The target is a bacterial PTS EIIB type-4 domain-containing protein.

Target sequence: MAVVLVRIDDRLIHGQVVEGWVPVFRVQRIVVASEPAAADPTYRALMALSVPEEVALEVLPVAQAAKALEGPGVAADRTLVLVAGPQEALALLDAGARFDSLNVGGLHYAAGTLQIGKAIFLSDEDMRALDSIAARGVRIEGRAVPGDTPVDVLSLMRTKA

Starting minibinder sequence: GDEEIERELDRILSEFEGGAKASAVLADLVPFFIKLAANSPNHPKKIAEFFKVLKAFKSGKISLKEMRKKLKKILREVLAE

Folding the sequences together gives this model.
């Protein structure tokens, strides 16, 4: 399996990704699993401008992304998977994707969310999805950049809820 | 408001005035422009102008300062309608 990181980031591709995670993990391919991004040619084009030319980019609906993770490109390339939220990560698992760990990188404030980290705000739906992901045996950590000390998202979520 | 949107662009771009790489600057602009395009569906020519400016910056034809000025001008035209 050539998937080196599965990350939740509600901004999908941004500076922390291209300057931090991509070079540190020697990422060769990014798979963005997002219905809104996949449906929007402008969004796809903007993302393509923002990734280094040597990094392949696929922007797909979640079901197609799960299938692509079994494909020859992902098998050959060190792959970063990006989703906008915990529900998309759970949907990848439901669609047959396999991964052992999940990075919660950024989920911005919205009304009614619980703050469990500087850049991690969880809705009730987010928390239920993260519990379901953990029940599948996936380890969940919170880190914005590779140099950060990982935060135990589930532990904080449960003590602060 | 319109002034709030322009301040957000300024905030994003000001984080990079210390010599940031083009890919990092462009990556942080993506969510902003997606939101702007979604709220301005009747400006396809202005969206094309944004892309032209972004490509010129990525290729090194214009500086970060020049890109900031051009993007703000286009943004003001979009917001005026």
């Amino acid at each position: 399996m050539a998937v080196v990181l599965v990350r939740i980031d509600d901004r999908l591709i941004h500076g922390q990704v291209v300057e931090g995670w991509v070079p540190v993990f020697r990422v060769q391919r990014i798979v963005v699993a997002s219905e809104p991004a996949a449906a929007d040619p402008t969004y796809r084009a903007l993302m393509a401008l923002s990734v280094p030319e040597e990094v392949a980019l696929e922007v797909l609906p979640v079901a197609q992304a799960a299938k692509a993770l079994e494909g020859p490109g992902v098998a050959a390339d060190r792959t970063l998977v990006l989703v906008a939220g915990p529900q998309e990560a759970l949907a990848l698992l439901d669609a047959g994707a396999r991964f052992d760990s999940l990075n919660v990188g950024g989920l911005h404030y919205a009304a009614g969310t619980l703050q469990i980290g500087k850049a991690i705000f969880l809705s009730d739906e987010d928390m239920r999805a993260l519990d379901s992901i953990a029940a599948r045996g996936v380890r969940i950590e919170g880190r914005a950049v590779p140099g950060d000390t990982p935060v135990d998202v589930l532990s904080l979520m449960r003590t602060k809820a | 408001g319109d002034e709030e949107i322009e301040r957000e662009l300024d905030r994003i771009l000001s984080e990079f005035e210390g010599g940031a790489k083009a890919s990092a600057v462009l990556a942080d602009l993506v969510p902003f422009f997606i939101k702007l395009a979604a709220n301005s569906p009747n400006h396809p020519k202005k969206i094309a102008e944004f892309f032209k400016v972004l490509k010129a910056f990525k290729s090194g034809k214009i500086s970060l300062k020049e890109m900031r000025k051009k993007l703000k001008k286009i943004l003001r035209e979009v917001l005026a309608e």

Nothing here is measured in a laboratory: the structures and the effect of every substitution are computer predictions.

The first mutant carries K58M, in helix 3 of the binder. K58 lies against target L49 and hydrogen bonds to the backbone of target L49 and V51. Computed binding goes down, and the starting design remains the running best. The mutant cannot be placed reliably on the target, so its contacts are unknown. Methionine is about as long as lysine but has no amino group to offer backbone carbonyls, and the lost hydrogen bonding is the likely cost.

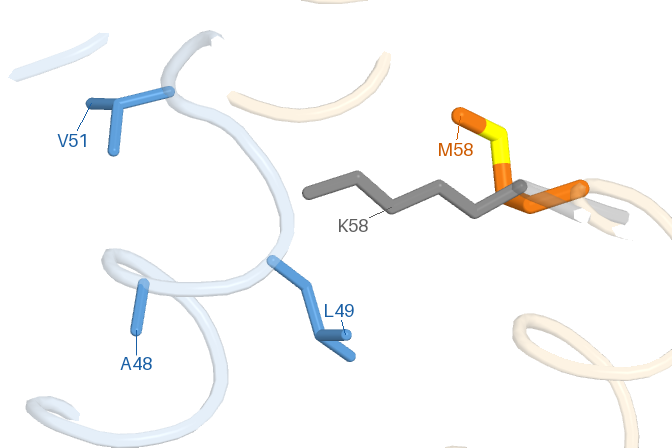
K58M, laid onto the earlier design's pose near target A48, L49 and V51, with the old side chain gray, the new one orange and the target's residues blue. Each close-up shows one of several predicted models, with close polar atoms joined by dashes; only those that persist from model to model count as bonds in the text.

One turn back along the same helix, L54W replaces a leucine that also rests on target L49. This lowers computed binding, and the leucine stays. No dependable arrangement of the complex emerges, but tryptophan's double ring may simply be too large for the space beside target L49.

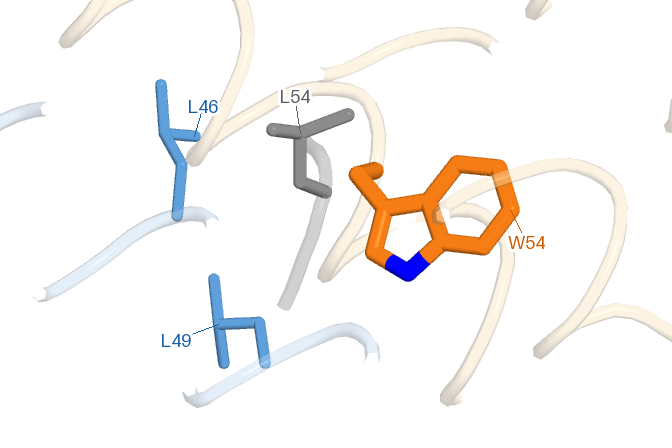
L54W, with target L46 and L49.

L26A and A27M come together in binder helix 2, where L26 touches target S50 and A27 sits against target I13, H14 and V18. Computed binding falls sharply, and neither substitution is kept. The prediction leaves the binder's position uncertain. One change removes a nonpolar side chain while the other adds bulk where only a methyl group sat, and either could be responsible.

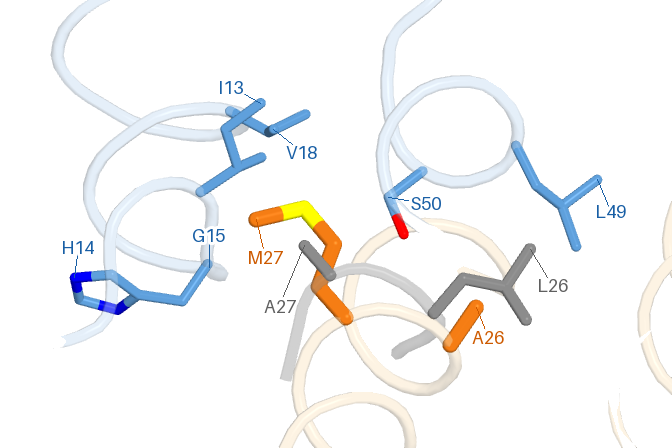
L26A and A27M, with target I13, H14, V18 and S50.

The next mutant, L54H, puts histidine in place of the leucine beside target L49. Computed binding goes up, making this the running best. H54 still leans on target L49, and the contacts change elsewhere. Binder S23 now meets target E19, and binder I47 meets target T42 and L46. Meanwhile, binder L26, A27 and V30 lose touch with target S50, I13 and Y43, respectively. A ring smaller and more polar than tryptophan's may let the binder settle a little differently, showing how a substitution can matter well beyond its own neighbors.

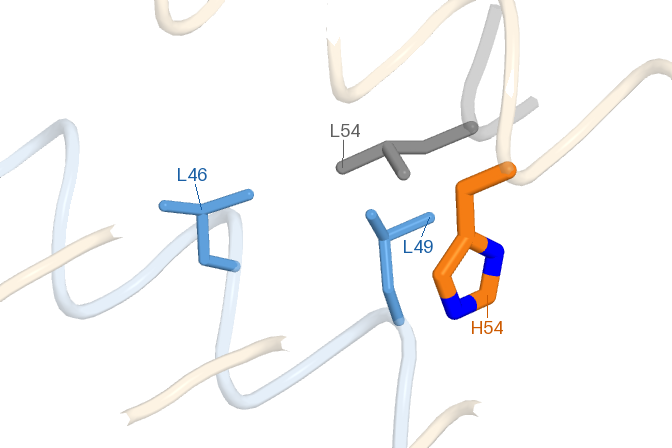
L54H, with target L46 and L49.

On this background, K21Y and A24K alter two binder residues that touch target E19. K21, in a loop, forms a salt bridge with the glutamate, and A24 lies against it from helix 2. The pair sends computed binding far down and is dropped. There is no trustworthy model of the new contacts. Tyrosine cannot supply the lost positive charge, and a lysine at position 24 may be too long to fit, but their effects cannot be separated.

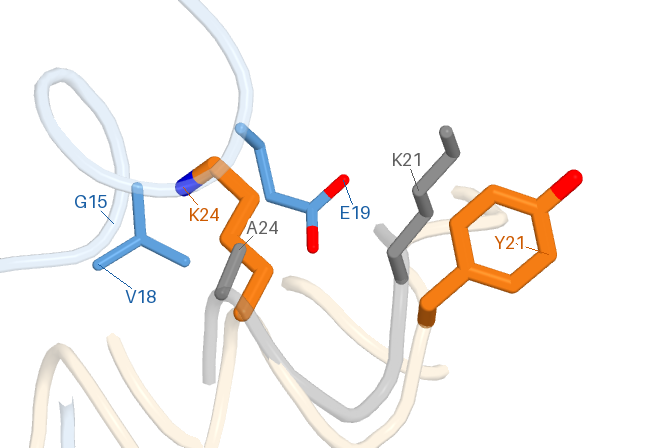
K21Y and A24K, with target G15, V18 and E19.

A27Q changes the binder alanine that, in the running best, nestles against target H14 and V18. Computed binding drops steeply, so A27 is retained. Although the mutant has no well-defined position on the target, crowding is a reasonable inference. Where a helix approaches its partner closely enough for alanine to make contact, a longer side chain may have nowhere to go.

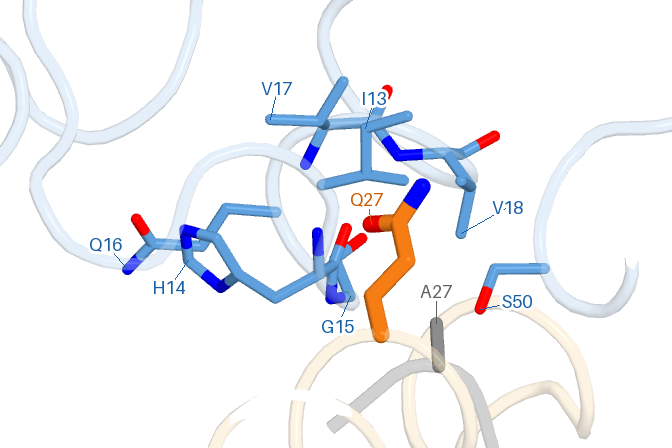
A27Q, laid onto the earlier design's pose near target I13, H14, G15 and V18.

The neighboring binder residue, D28, hydrogen bonds to the backbone of target G15, and D28Q turns it into glutamine. The result is a large fall in computed binding, and the running best is unchanged. The modelled complex is too uncertain to read. A short, negatively charged aspartate is well suited to accepting a hydrogen bond from a backbone NH at the start of a helix, where target G15 lies. The longer, neutral glutamine probably matches that site less well.

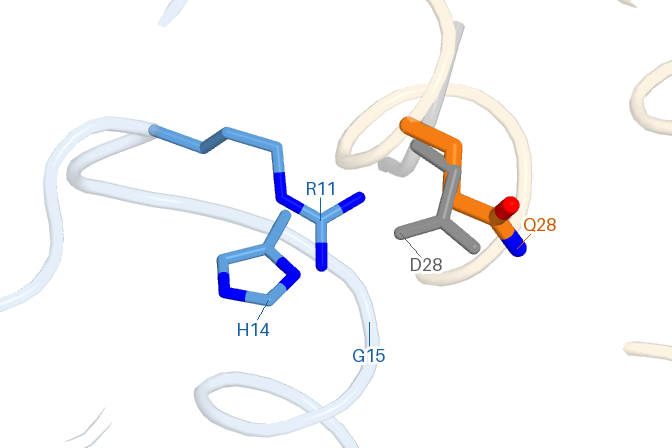
D28Q, with target R11, H14 and G15.

V30I adds one carbon to a helix 2 valine that touches target L46. Computed binding goes down by a wide margin, and valine stays. With no reliable placement of the mutant, the contacts do not explain so large an effect from so modest a change, though a tight fit is one possibility.

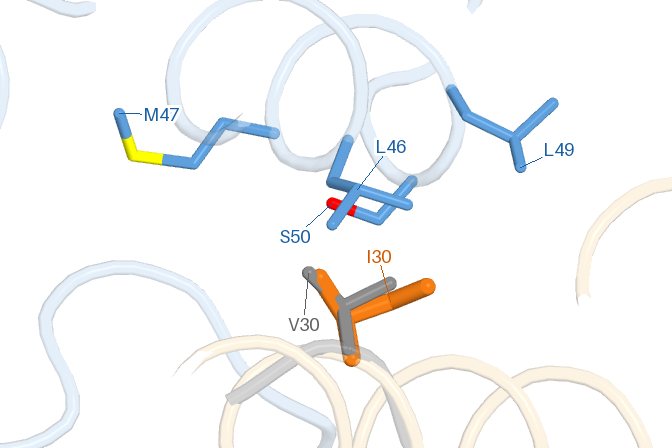
V30I, with target L46, M47, L49 and S50.

A27H returns to the binder alanine beside target H14 and V18, this time with a ring. Computed binding ends up far lower, and the substitution is discarded. Where this mutant would sit is unclear. Methionine, glutamine and histidine differ in chemistry but are all much larger than alanine, which points to size as the problem at position 27, although methionine is not tested alone.

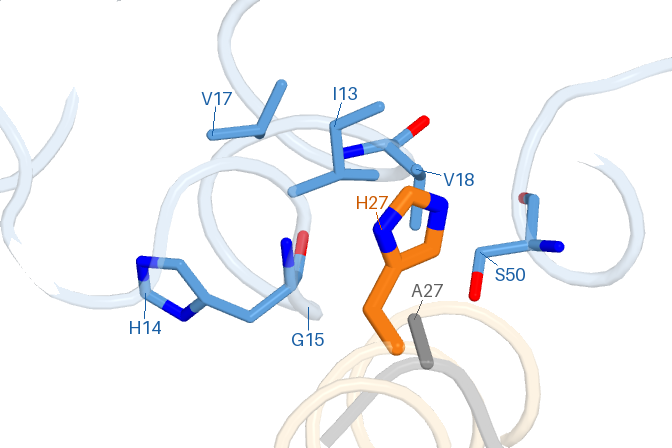
A27H, laid onto the earlier design's pose near target I13, H14, G15 and V18.

In binder helix 3, H43K replaces a histidine that makes no consistent contact with the target. Computed binding rises, and H43K joins L54H in the running best. The new lysine forms a salt bridge with D40, in a target loop. Lysine reaches farther than histidine and is dependably positive near neutral pH, which probably lets it extend the interface to this acidic residue.

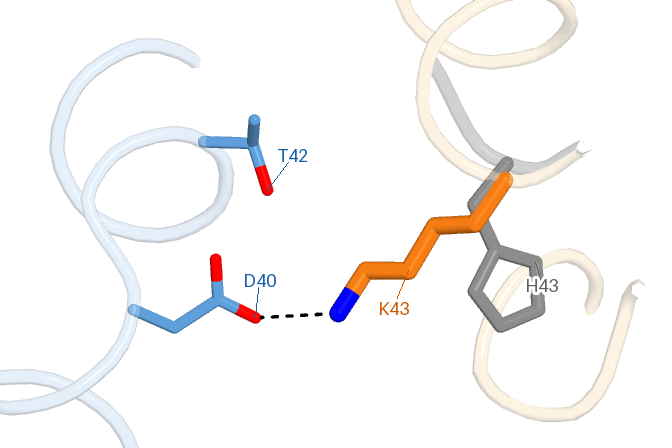
H43K, with target D40 and T42.

Another mutant combines K21M with F51H. Binder K21 holds the salt bridge to target E19, while binder F51, in helix 3, covers target A45, L46 and L49. Together the substitutions bring computed binding down sharply, and both are set aside. The new contacts cannot be stated with any assurance. Loss of the salt bridge is a plausible cause, as it is with K21Y, but neither mutant changes K21 alone, and the histidine may contribute.

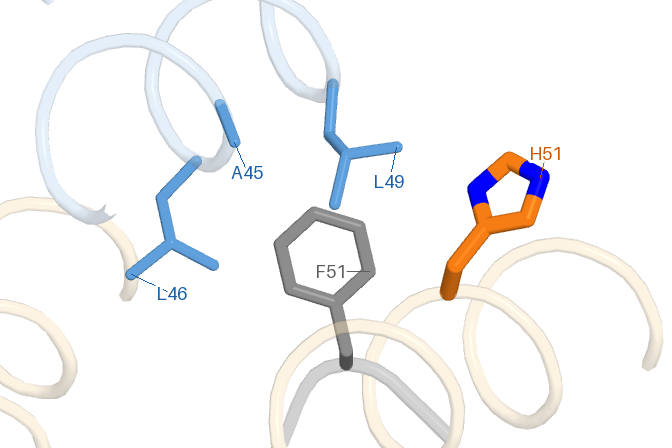
F51H, with target A45, L46 and L49.

S23K replaces a helix 2 serine that, in the running best, hydrogen bonds to target E19. Computed binding is much lower, so the serine remains. The prediction does not settle on a bound arrangement. Lysine complements the glutamate's charge, but it may be too long for a place where a short hydroxyl already reaches its partner.

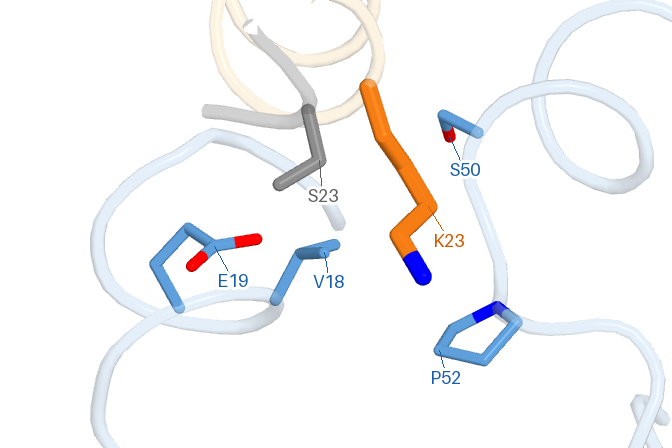
S23K, with target V18, E19, S50 and P52.

F51E exchanges the binder phenylalanine over target A45, L46 and L49 for glutamate. Computed binding goes up, and the running best takes on this substitution. Of those three target residues, E51 touches only L49, while binder I34 gains a contact with target M47. Trading a nonpolar ring for a charge beside leucines would usually be unfavorable, and the local contacts do not account for the gain. Removing the ring may allow neighboring side chains to fit better.

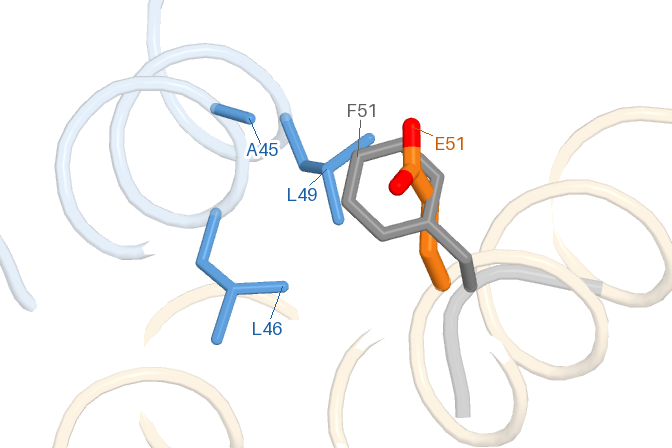
F51E, with target A45, L46 and L49.

A24S adds a hydroxyl to the helix 2 alanine that now lies against target G15 and E19. Computed binding holds roughly steady, and the running best keeps alanine. The serine still touches target E19 but no longer G15. A small side chain appears to be tolerated here, with no evident benefit from the added polarity.

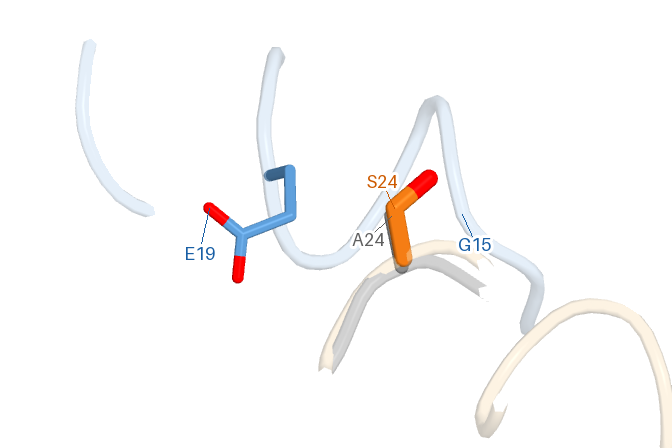
A24S, with target G15 and E19.

I47G and F50Y arrive together in binder helix 3, where I47 rests on target T42, Y43 and L46, and F50 on target L46. Computed binding climbs steeply, and both substitutions enter the running best. G47 only grazes target T42 and L46, whereas Y50 reaches target L49 as well as L46. Binder K43 also picks up a contact with target T42, and binder R11 no longer sits close to the like-charged target R11. Removing the isoleucine side chain may let the helix shift, spreading the aromatic ring across both leucines and easing repulsion between the arginines. Neither substitution is tested alone, so the credit belongs to the pair.

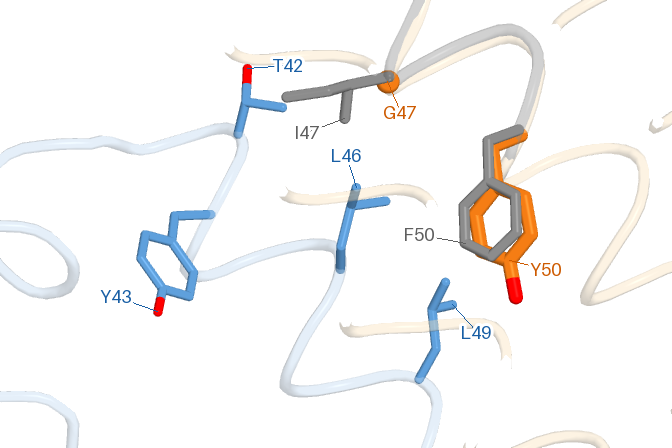
I47G and F50Y, with target T42, Y43, L46 and L49.

This mutant is the best design overall. It carries H43K, I47G, F50Y, F51E and L54H, and its computed binding is far above that of the starting design.

Final minibinder sequence: GDEEIERELDRILSEFEGGAKASAVLADLVPFFIKLAANSPNKPKKGAEYEKVHKAFKSGKISLKEMRKKLKKILREVLAE

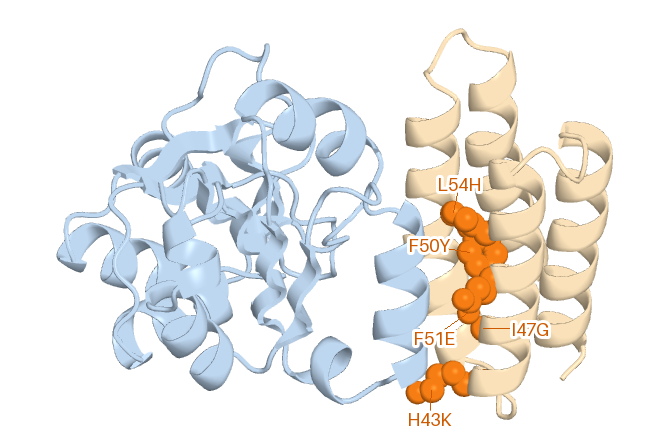
The whole final complex, with the target pale blue, the binder pale orange and the side chains that differ from the start shown as orange spheres.

Against this target, the predictions favor a binder whose helix 2 approaches target H14, G15 and E19 with short side chains. Binder S23 hydrogen bonds to target E19, alanine or serine suits position 24, A27 fits against target H14, and D28 engages the backbone of target G15. Farther along, binder P31 meets target R11 and H14, while the nonpolar V30 and I34 lie on target L46, with I34 also touching target Y43.

On binder helix 3, the predictions favor covering target L46 and L49 with Y50, paired with glycine at 47, and surrounding target L49 with E51, H54 and K55. Polar side chains can therefore serve beside this nonpolar patch. Three binder lysines supply polar links: K21 to target E19, K43 to target D40, and K58 to the backbone of target L49.

The predictions disfavor long or bulky side chains at binder positions 23 and 27, glutamine at 28, even one extra carbon at 30, tryptophan at 54 and loss of the amino group at 58. Removing the charge at 21 or placing a long side chain at 24 also looks risky, although that evidence comes only from double mutants.